# Fitting a two-helix minibinder to an RsbRD domain

How do you cover a protein surface where oily side chains sit right beside charged ones? Burying hydrocarbon away from water generally pays, while burying a charge costs energy unless it finds a partner. A binder has to manage both on our target, the RsbT co-antagonist protein RsbRD N-terminal domain-containing protein from a Gemmatimonadota bacterium.

Target sequence: MREICEDLKAHSIEVLAEWERLVREEPWYSLPAEHRIDSLPEVVVGLVEASLCKPQDWDACRQKILAAAAHGQNRRERGIPEWMMFTEYHLLRRAIWTYLVSRWGASDKIVDAIMRIDTAITGATNASMWGYYRVEVEALGKWEEGMDRLIASSPLLGRAEQPPRGEREKS

Starting 65-residue minibinder: MSEKFEKAIETIRRSEAWDLIVIAIGKLSKDAKESLKKIFELQDEAEEMSADELEKLAEELEKKA

Backbone model:
């Protein structure tokens, strides 16, 4: 697992290049590159670290969820439709899967890595969705509850198993 | 192919189908509030659906979008 984590971190630029190639085939290709790539490199590295490097650091995992939410908020602020943001994550999933299979082969060796990364991408997508809708969610008074649930949910980023005992809440 | 590998394939197919579903909902919805509501209402049901069922739903929604 750590071997695959270090390889993905060292080759994140290649993954992003594949992602960019896939995105250029979409109707939204005319968008400035900064709208397509801006915070995504940080999200990719965070996903790989949280899913494959196996830290038990709850606060670090929480920060990665917050970063994914900030990405979604940024997309909303730039006027990018939510379905384009969801397309970004969809194509990121394909880019990472394509890279892993081409680099390591389609075998049992990469199955645990694929499953962990899939869970992490799903969690990041959900966090970005909450960030995209932050105005609506805050108007309902549900922001803190929703973010706490995203962090605590079993498919969320950085939660491969149960969180450590002892809550990390500020209050 | 191993049972573990087959599980990974099923999981990836479910995740890709769900991606397409939320993309289609976003295209079909009149605003962000409606999109959010539809996604949350469907999300719990989708967790119980197979990849085949989700792919069928994705195709139906994409047809409308």
């Amino acid at each position: 697992m750590r071997e695959i984590c270090e390889d993905l971190k060292a080759h994140s630029i290649e993954v992003l290049a594949e992602w960019e190639r896939l995105v250029r085939e979409e109707p939204w290709y005319s968008l400035p590159a900064e709208h397509r790539i801006d915070s995504l490199p940080e999200v990719v590295v965070g996903l790989v670290e949280a899913s494959l490097c196996k830290p038990q650091d709850w606060d670090a995992c929480r920060q990665k969820i917050l970063a994914a939410a900030a990405h979604g908020q940024n997309r909303r602020e730039r006027g990018i439709p939510e379905w384009m943001m969801f397309t970004e994550y969809h194509l990121l999933r394909r880019a990472i899967w394509t890279y892993l299979v081409s680099r390591w082969g389609a075998s049992d060796k990469i199955v645990d890595a694929i499953m962990r990364i899939d869970t992490a991408i799903t969690g990041a997508t959900n966090a970005s969705m909450w960030g995209y809708y932050r105005v609506e969610v805050e108007a309902l008074g549900k922001w803190e509850e929703g973010m706490d649930r995203l962090i605590a949910s079993s498919p969320l980023l950085g939660r491969a198993e149960q969180p450590p005992r002892g809550e990390r809440e500020k209050s | 192919m191993s049972e573990k590998f087959e599980k990974a394939i099923e999981t990836i197919r479910r995740s890709e189908a769900w991606d397409l579903i939320v993309i289609a909902i976003g295209k079909l919805s009149k605003d962000a509030k409606e999109s959010l509501k539809k996604i949350f209402e469907l999300q719990d049901e989708a967790e119980e659906m197979s990849a085949d069922e989700l792919e069928k739903l994705a195709e139906e929604l994409e047809k409308k979008a």

Every structure and binding effect here is computed rather than measured. Each mutant is made from, and compared with, the best design so far, called the reference. Substitutions are always in the binder.

## The second helix and the N-terminus

Problem: What would you expect from changing alanine 32 to arginine?

Solution: Expect stronger binding, probably. Ala32, in the second helix, rests against the target's Tyr133. Arginine keeps that contact and reaches target Arg76. Elsewhere, binder Lys4 gains a salt bridge to target Asp112, and binder Ser35 loses its hydrogen bond to target Glu82. The added packing may outweigh the repulsion between the arginines. This mutant becomes the reference.

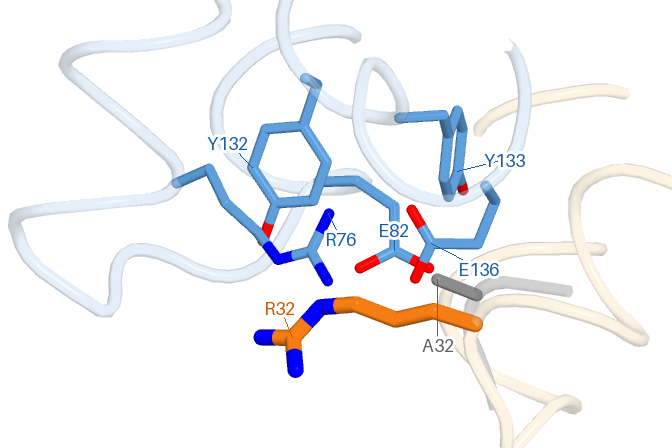
Alanine 32 (gray) to arginine (orange), with target Arg76, Glu82 and Tyr133 in blue. Throughout, dashed lines are the polar contacts of just the one model drawn; the text goes by what most predictions agree on, which may be fewer bonds.

Problem: Does changing methionine 1 to isoleucine, serine 2 to histidine and phenylalanine 5 to threonine match, exceed or fall short of the reference?

Solution: Predicted binding falls far short. In the reference, Met1 touches target Ala106, Ser2 hydrogen-bonds to target Asp108, and Phe5 covers target Ala106, Ser107 and Val111. The mutant cannot be placed reliably. This end may act as an anchor, though no single substitution can be blamed.

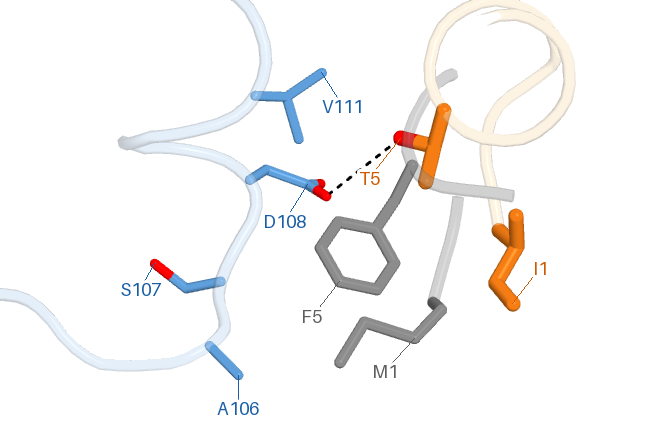
Phenylalanine 5 to threonine and methionine 1 to isoleucine, near target Ala106, Asp108 and Val111.

## The middle of the first helix

Problem: How is binding affected by changing leucine 20 to tyrosine?

Solution: Very negatively, the prediction says. Leu20 lies against the target's His90. Tyrosine does too, and adds a hydrogen bond to it, so the contacts do not explain the loss.

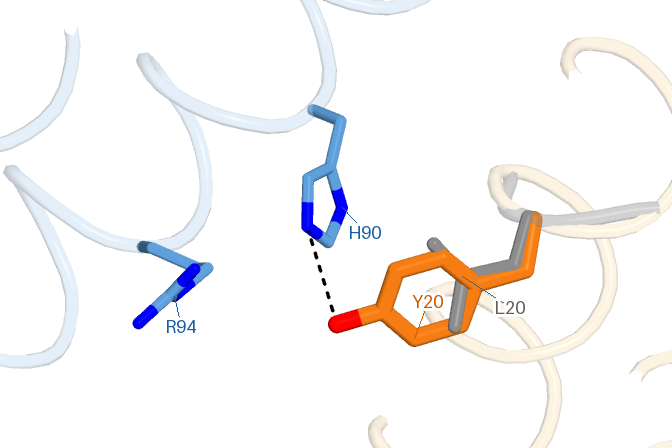
Leucine 20 to tyrosine, beside target His90 and Arg94.

Problem: What should happen if we change aspartate 19 to serine?

Solution: Expect much weaker binding. Asp19 leans on and hydrogen-bonds to target His90 while forming a salt bridge with target Arg93. With serine, no dependable binding arrangement emerges. A short, neutral side chain probably cannot serve both partners.

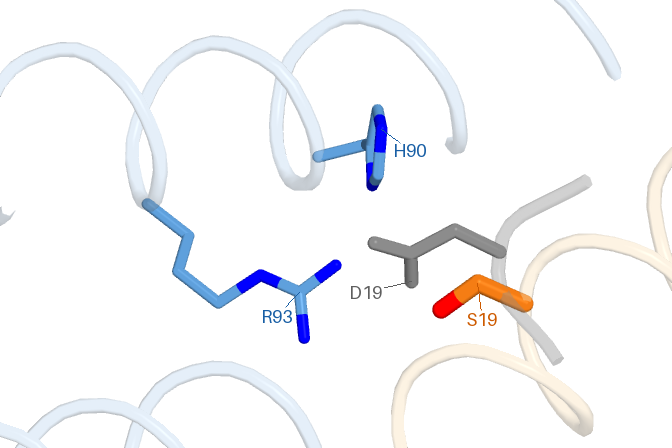
Aspartate 19 to serine, with target His90 and Arg93.

Problem: How does changing aspartate 19 to glutamate measure up to the reference?

Solution: It falls far short in predicted binding. Glutamate preserves the hydrogen bond and salt bridge, and also packs against target Arg93. These contacts offer no clear explanation, but perhaps the extra methylene group strains the fit.

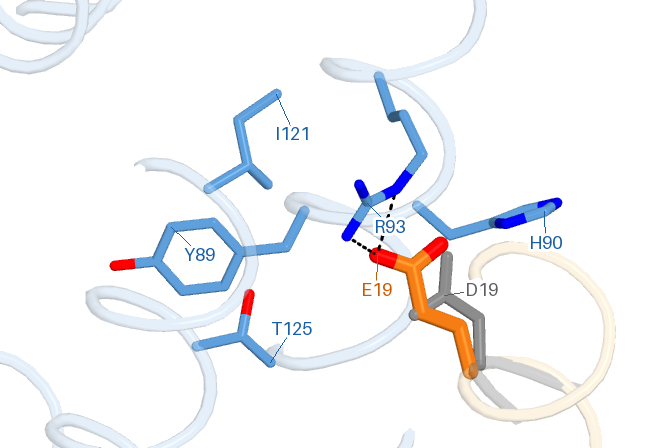
Aspartate 19 to glutamate, among target Tyr89, His90 and Arg93.

Problem: How does binding respond to changing glycine 26 to alanine?

Solution: Positively, in the model. Gly26 only grazes the target's Glu82 and Trp83, whereas alanine settles against both and against target Phe86. Its methyl group plausibly fills a small gap, and alanine also favors a helix more than glycine does. Ala26 joins Arg32 in the reference.

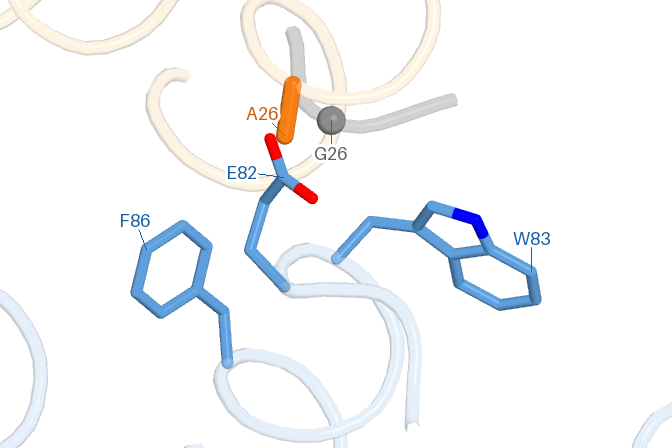
Glycine 26 to alanine, beside target Glu82, Trp83 and Phe86.

## Contacts along both helices

Problem: What would you expect from changing lysine 4 to methionine, alanine 8 to glutamate and glutamine 43 to tyrosine?

Solution: Expect far weaker binding. Lys4 and Ala8 both touch target Val111, and Lys4 pairs with target Asp112, while Gln43 has no lasting partner. The mutant's placement is uncertain. Losing a salt bridge and putting an acid beside valine could both contribute.

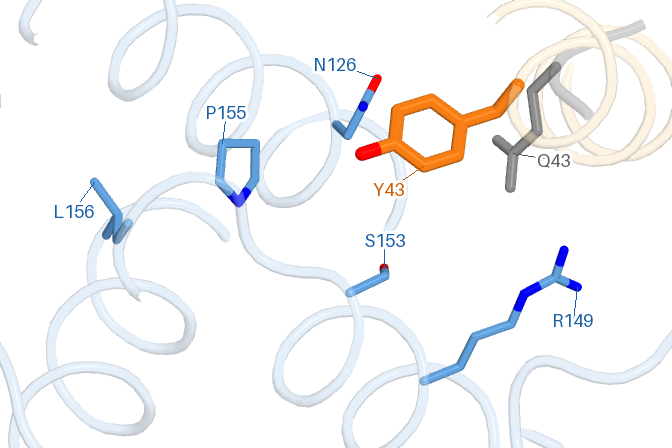
Glutamine 43 to tyrosine, near target Asn126, Arg149 and Pro155.

Problem: Does changing arginine 32 to methionine retain, exceed or fall short of the reference's binding?

Solution: It is predicted to fall far short. In the current reference, Arg32 contacts target Arg76 and Tyr133 and forms a salt bridge with target Glu82. Methionine keeps the packing and adds target Tyr132, but cannot pair with an acid. That may explain the drop, even though binder Glu16 gains a bridge to target Arg94.

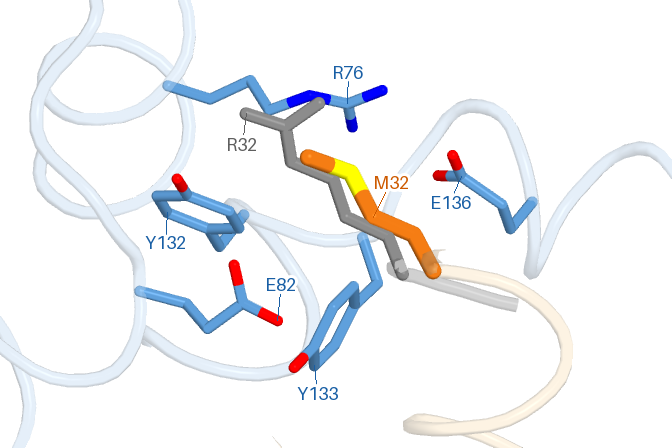
Arginine 32 to methionine, with target Arg76, Glu82, Tyr132 and Tyr133.

Problem: How is binding affected by changing isoleucine 39 to serine?

Solution: The modelled effect is strongly negative. Ile39 presses against target Met129, while serine makes no consistent contact. Binder Leu36 picks up Met129, but binder Ser35 loses target Tyr133. A small polar group seems a poor replacement for this hydrophobic packing.

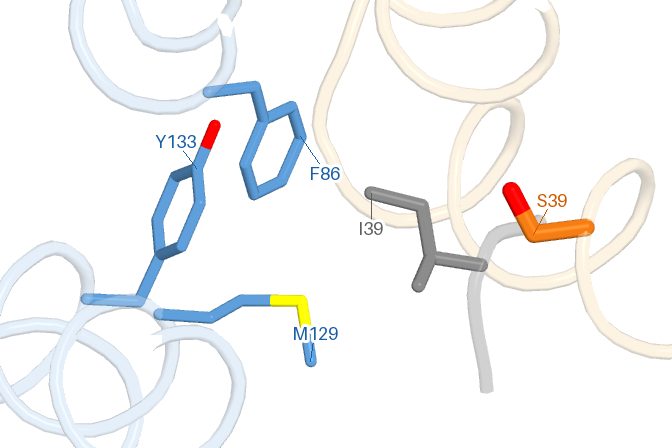
Isoleucine 39 to serine, near target Phe86, Met129 and Tyr133.

Problem: What should follow from changing phenylalanine 5 to tyrosine, serine 15 to tyrosine and leucine 36 to isoleucine?

Solution: Expect much weaker binding. Position 5 keeps its partners. Tyr15 packs against target Arg93, Asp118 and Thr122 but lacks serine's hydrogen bond to Asp118. Ile36 holds target Tyr133 but loses target Glu136 and Val137. The binder shifts, possibly to accommodate Tyr15, and new contacts along its first helix apparently do not compensate.

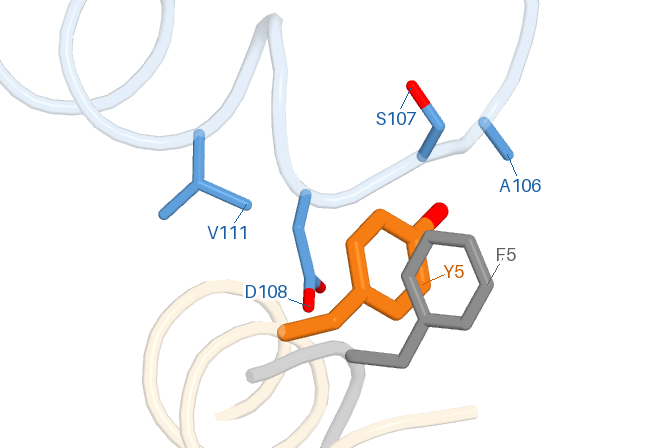
Phenylalanine 5 to tyrosine, beside target Ala106, Ser107 and Val111.

Problem: Where does changing aspartate 19 to lysine, alanine 26 to glutamate and phenylalanine 40 to tyrosine leave us relative to the reference?

Solution: Far behind in computed binding, with no trustworthy complex. Lysine puts a positive charge where Asp19 pairs with target Arg93, and glutamate puts a negative one near target Glu82. Tyrosine adds a hydroxyl to the ring that meets target Trp130. Charge repulsion is a plausible cause, but the effects cannot be separated.

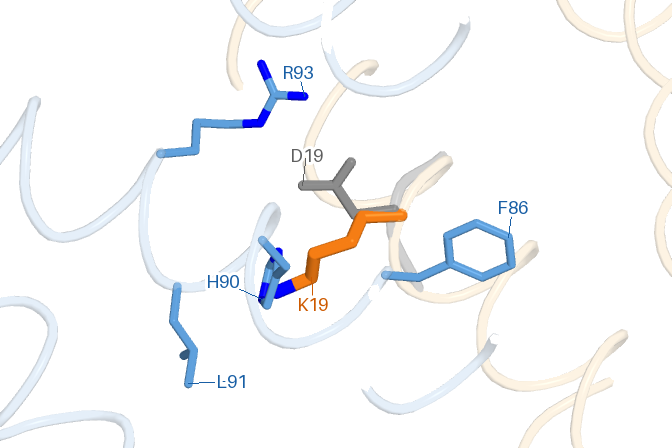
Aspartate 19 to lysine, overlaid on the reference's pose near target His90 and Arg93.

Problem: How does binding respond to changing alanine 26 to glutamate, isoleucine 39 to methionine and phenylalanine 40 to tyrosine?

Solution: Very negatively, by prediction. The original residues cover the target's Glu82, Trp83, Phe86, Met129 and Trp130, and the mutant finds no convincing fit. Glutamate may be too large and too acidic for position 26, although it is again not tested alone.

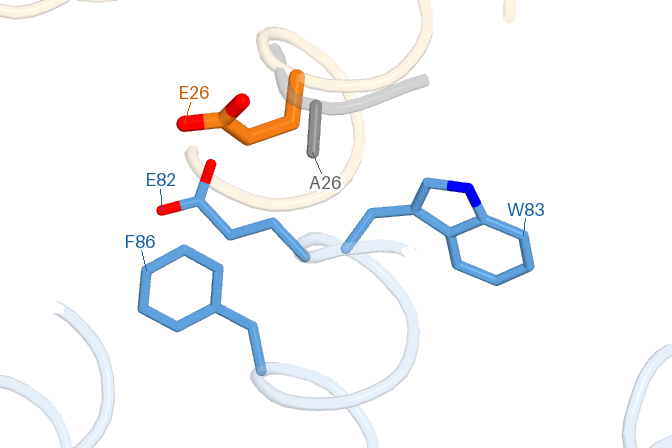
Alanine 26 to glutamate, with target Glu82, Trp83 and Phe86.

Problem: What would you expect from changing alanine 8 to phenylalanine?

Solution: Expect far weaker binding. Ala8 touches target Val111, and the ring also reaches target Ile114 and Met115. However, binder Phe5, Ile12 and Glu16 lose their respective contacts with target Ser107, Ile114 and His90. The added bulk may prop the helix away from the surface.

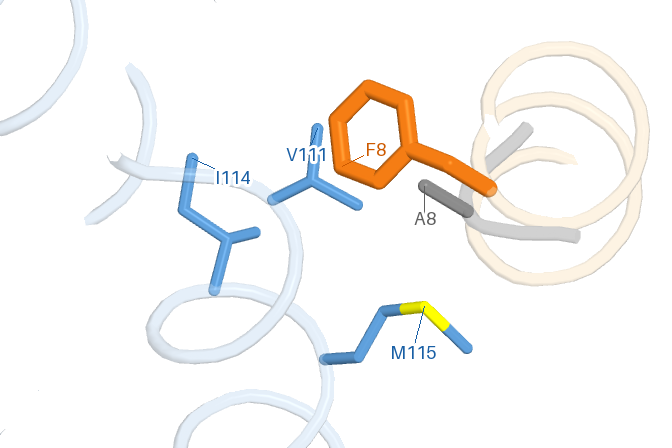
Alanine 8 to phenylalanine, among target Val111, Ile114 and Met115.

## Around the target's His90 and beyond

Problem: Does changing arginine 14 to leucine, leucine 20 to methionine and glutamate 47 to lysine match, beat or trail the reference?

Solution: It trails in predicted binding. Position 14 has no steady partner either way, and Met20 keeps leucine's contact with target His90. Lys47 newly touches target Ser153, and binder Asp44 gains a salt bridge to target Arg149. These contacts leave the decline unexplained.

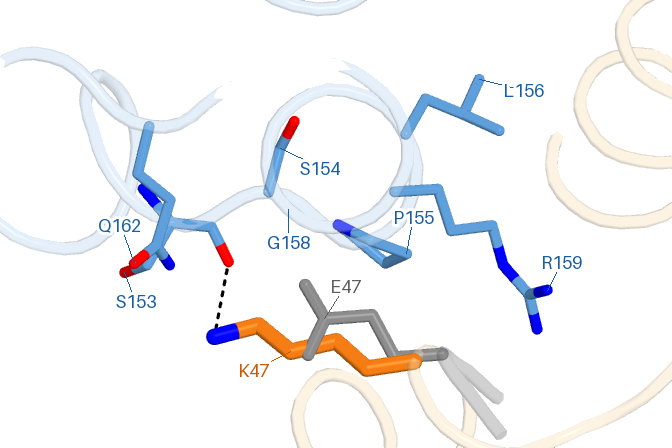
Glutamate 47 to lysine, near target Ser153, Pro155 and Arg159.

Problem: How is binding affected by changing lysine 4 to glutamate, threonine 11 to lysine and glutamate 16 to leucine?

Solution: Positively, according to the prediction. Position 4 gives up its bridge to target Asp112 and now only brushes target Val111. Lys11 keeps threonine's packing against target Met115 and Asp118, adding a salt bridge to Asp118 and a hydrogen bond to target Thr119. Position 16 extends its reach from target His90 to Arg93 and Arg94, perhaps because leucine suits the arginines' hydrocarbon stems. The credit cannot be divided, and all three substitutions enter the reference.

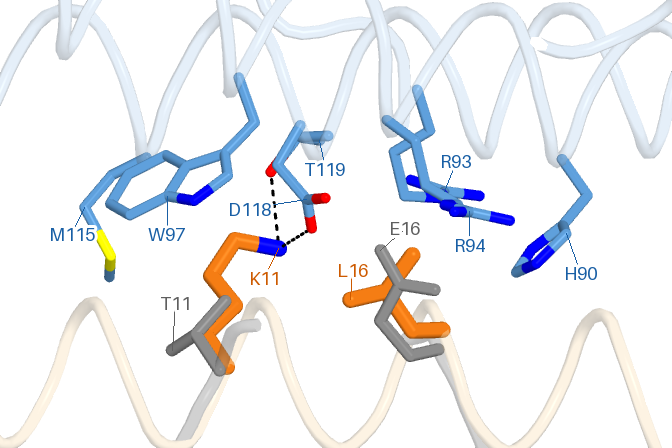
Threonine 11 to lysine and glutamate 16 to leucine, with target His90, Arg93, Arg94, Asp118 and Thr119.

Problem: What should happen on changing alanine 8 to glycine, isoleucine 23 to phenylalanine and leucine 36 to proline?

Solution: Expect much weaker binding. In the reference, Ala8 meets target Met115, Ile23 sits on target Phe86, Thr87 and His90, and Leu36 covers target Tyr133, Glu136 and Val137. The mutant has no well-defined position. Glycine and proline may destabilize the helices, and phenylalanine may crowd its neighbors.

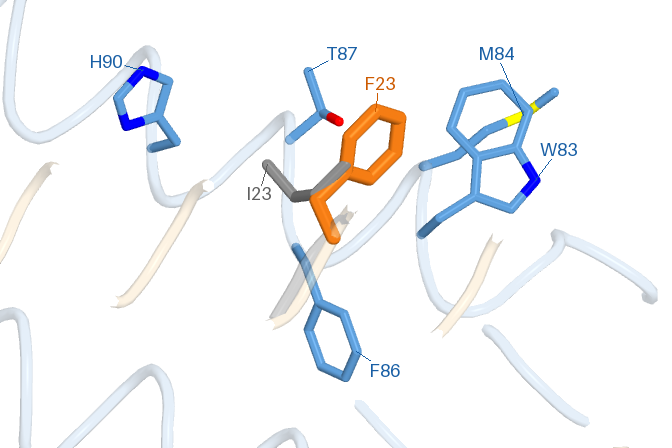
Isoleucine 23 to phenylalanine, overlaid on the reference's pose beside target Phe86, Thr87 and His90.

Problem: Does changing aspartate 19 to asparagine retain, exceed or fall short of the reference's binding?

Solution: It falls far short in the prediction, and no reliable complex emerges. Asparagine is about aspartate's size and could in principle hydrogen-bond to target His90, but it cannot form the salt bridge to target Arg93. Together with the glutamate result, this suggests that both charge and length matter.

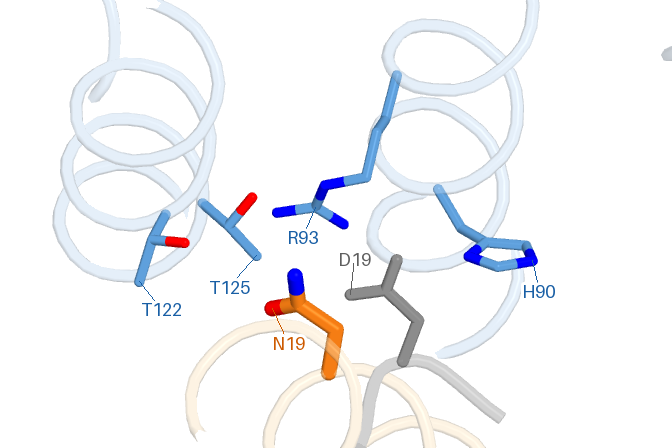
Aspartate 19 to asparagine, with target His90 and Arg93.

## The whole interface

The best design combines alanine 32 to arginine, glycine 26 to alanine, lysine 4 to glutamate, threonine 11 to lysine and glutamate 16 to leucine. Its interface is modelled with confidence, and its predicted binding is far better than the starting design's.

Final sequence: MSEEFEKAIEKIRRSLAWDLIVIAIAKLSKDRKESLKKIFELQDEAEEMSADELEKLAEELEKKA

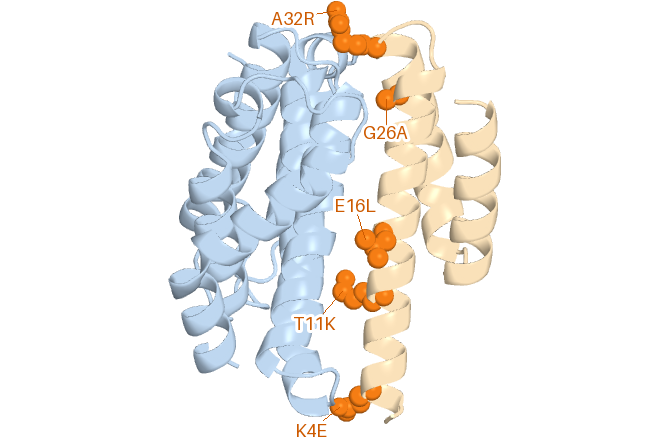
The final complex, with the target pale blue, the binder pale orange and the substituted side chains as orange spheres.

What does this target want? At the center, the predictions favor aspartate at binder position 19, facing target His90 and Arg93, with aliphatic side chains around it at 16, 20 and 23. They favor a small alanine at 26 against target Trp83 and Phe86. Toward the N-terminus, the preferred binder keeps Phe5, a compact Ala8 and the hydrogen-bonding Ser2 and Ser15, with Lys11 facing target Asp118, though most of these are only tested in groups. On the second helix, the predictions favor arginine at 32 and hydrophobic residues at 36, 39 and 40, over target Met129, Trp130 and Tyr133.

They argue against replacing binder Asp19, even conservatively, against aromatic rings at 8 or 20, and against a small polar residue at 39. Extra contacts alone are a poor guide here, since several mutants gain them and still lose predicted binding.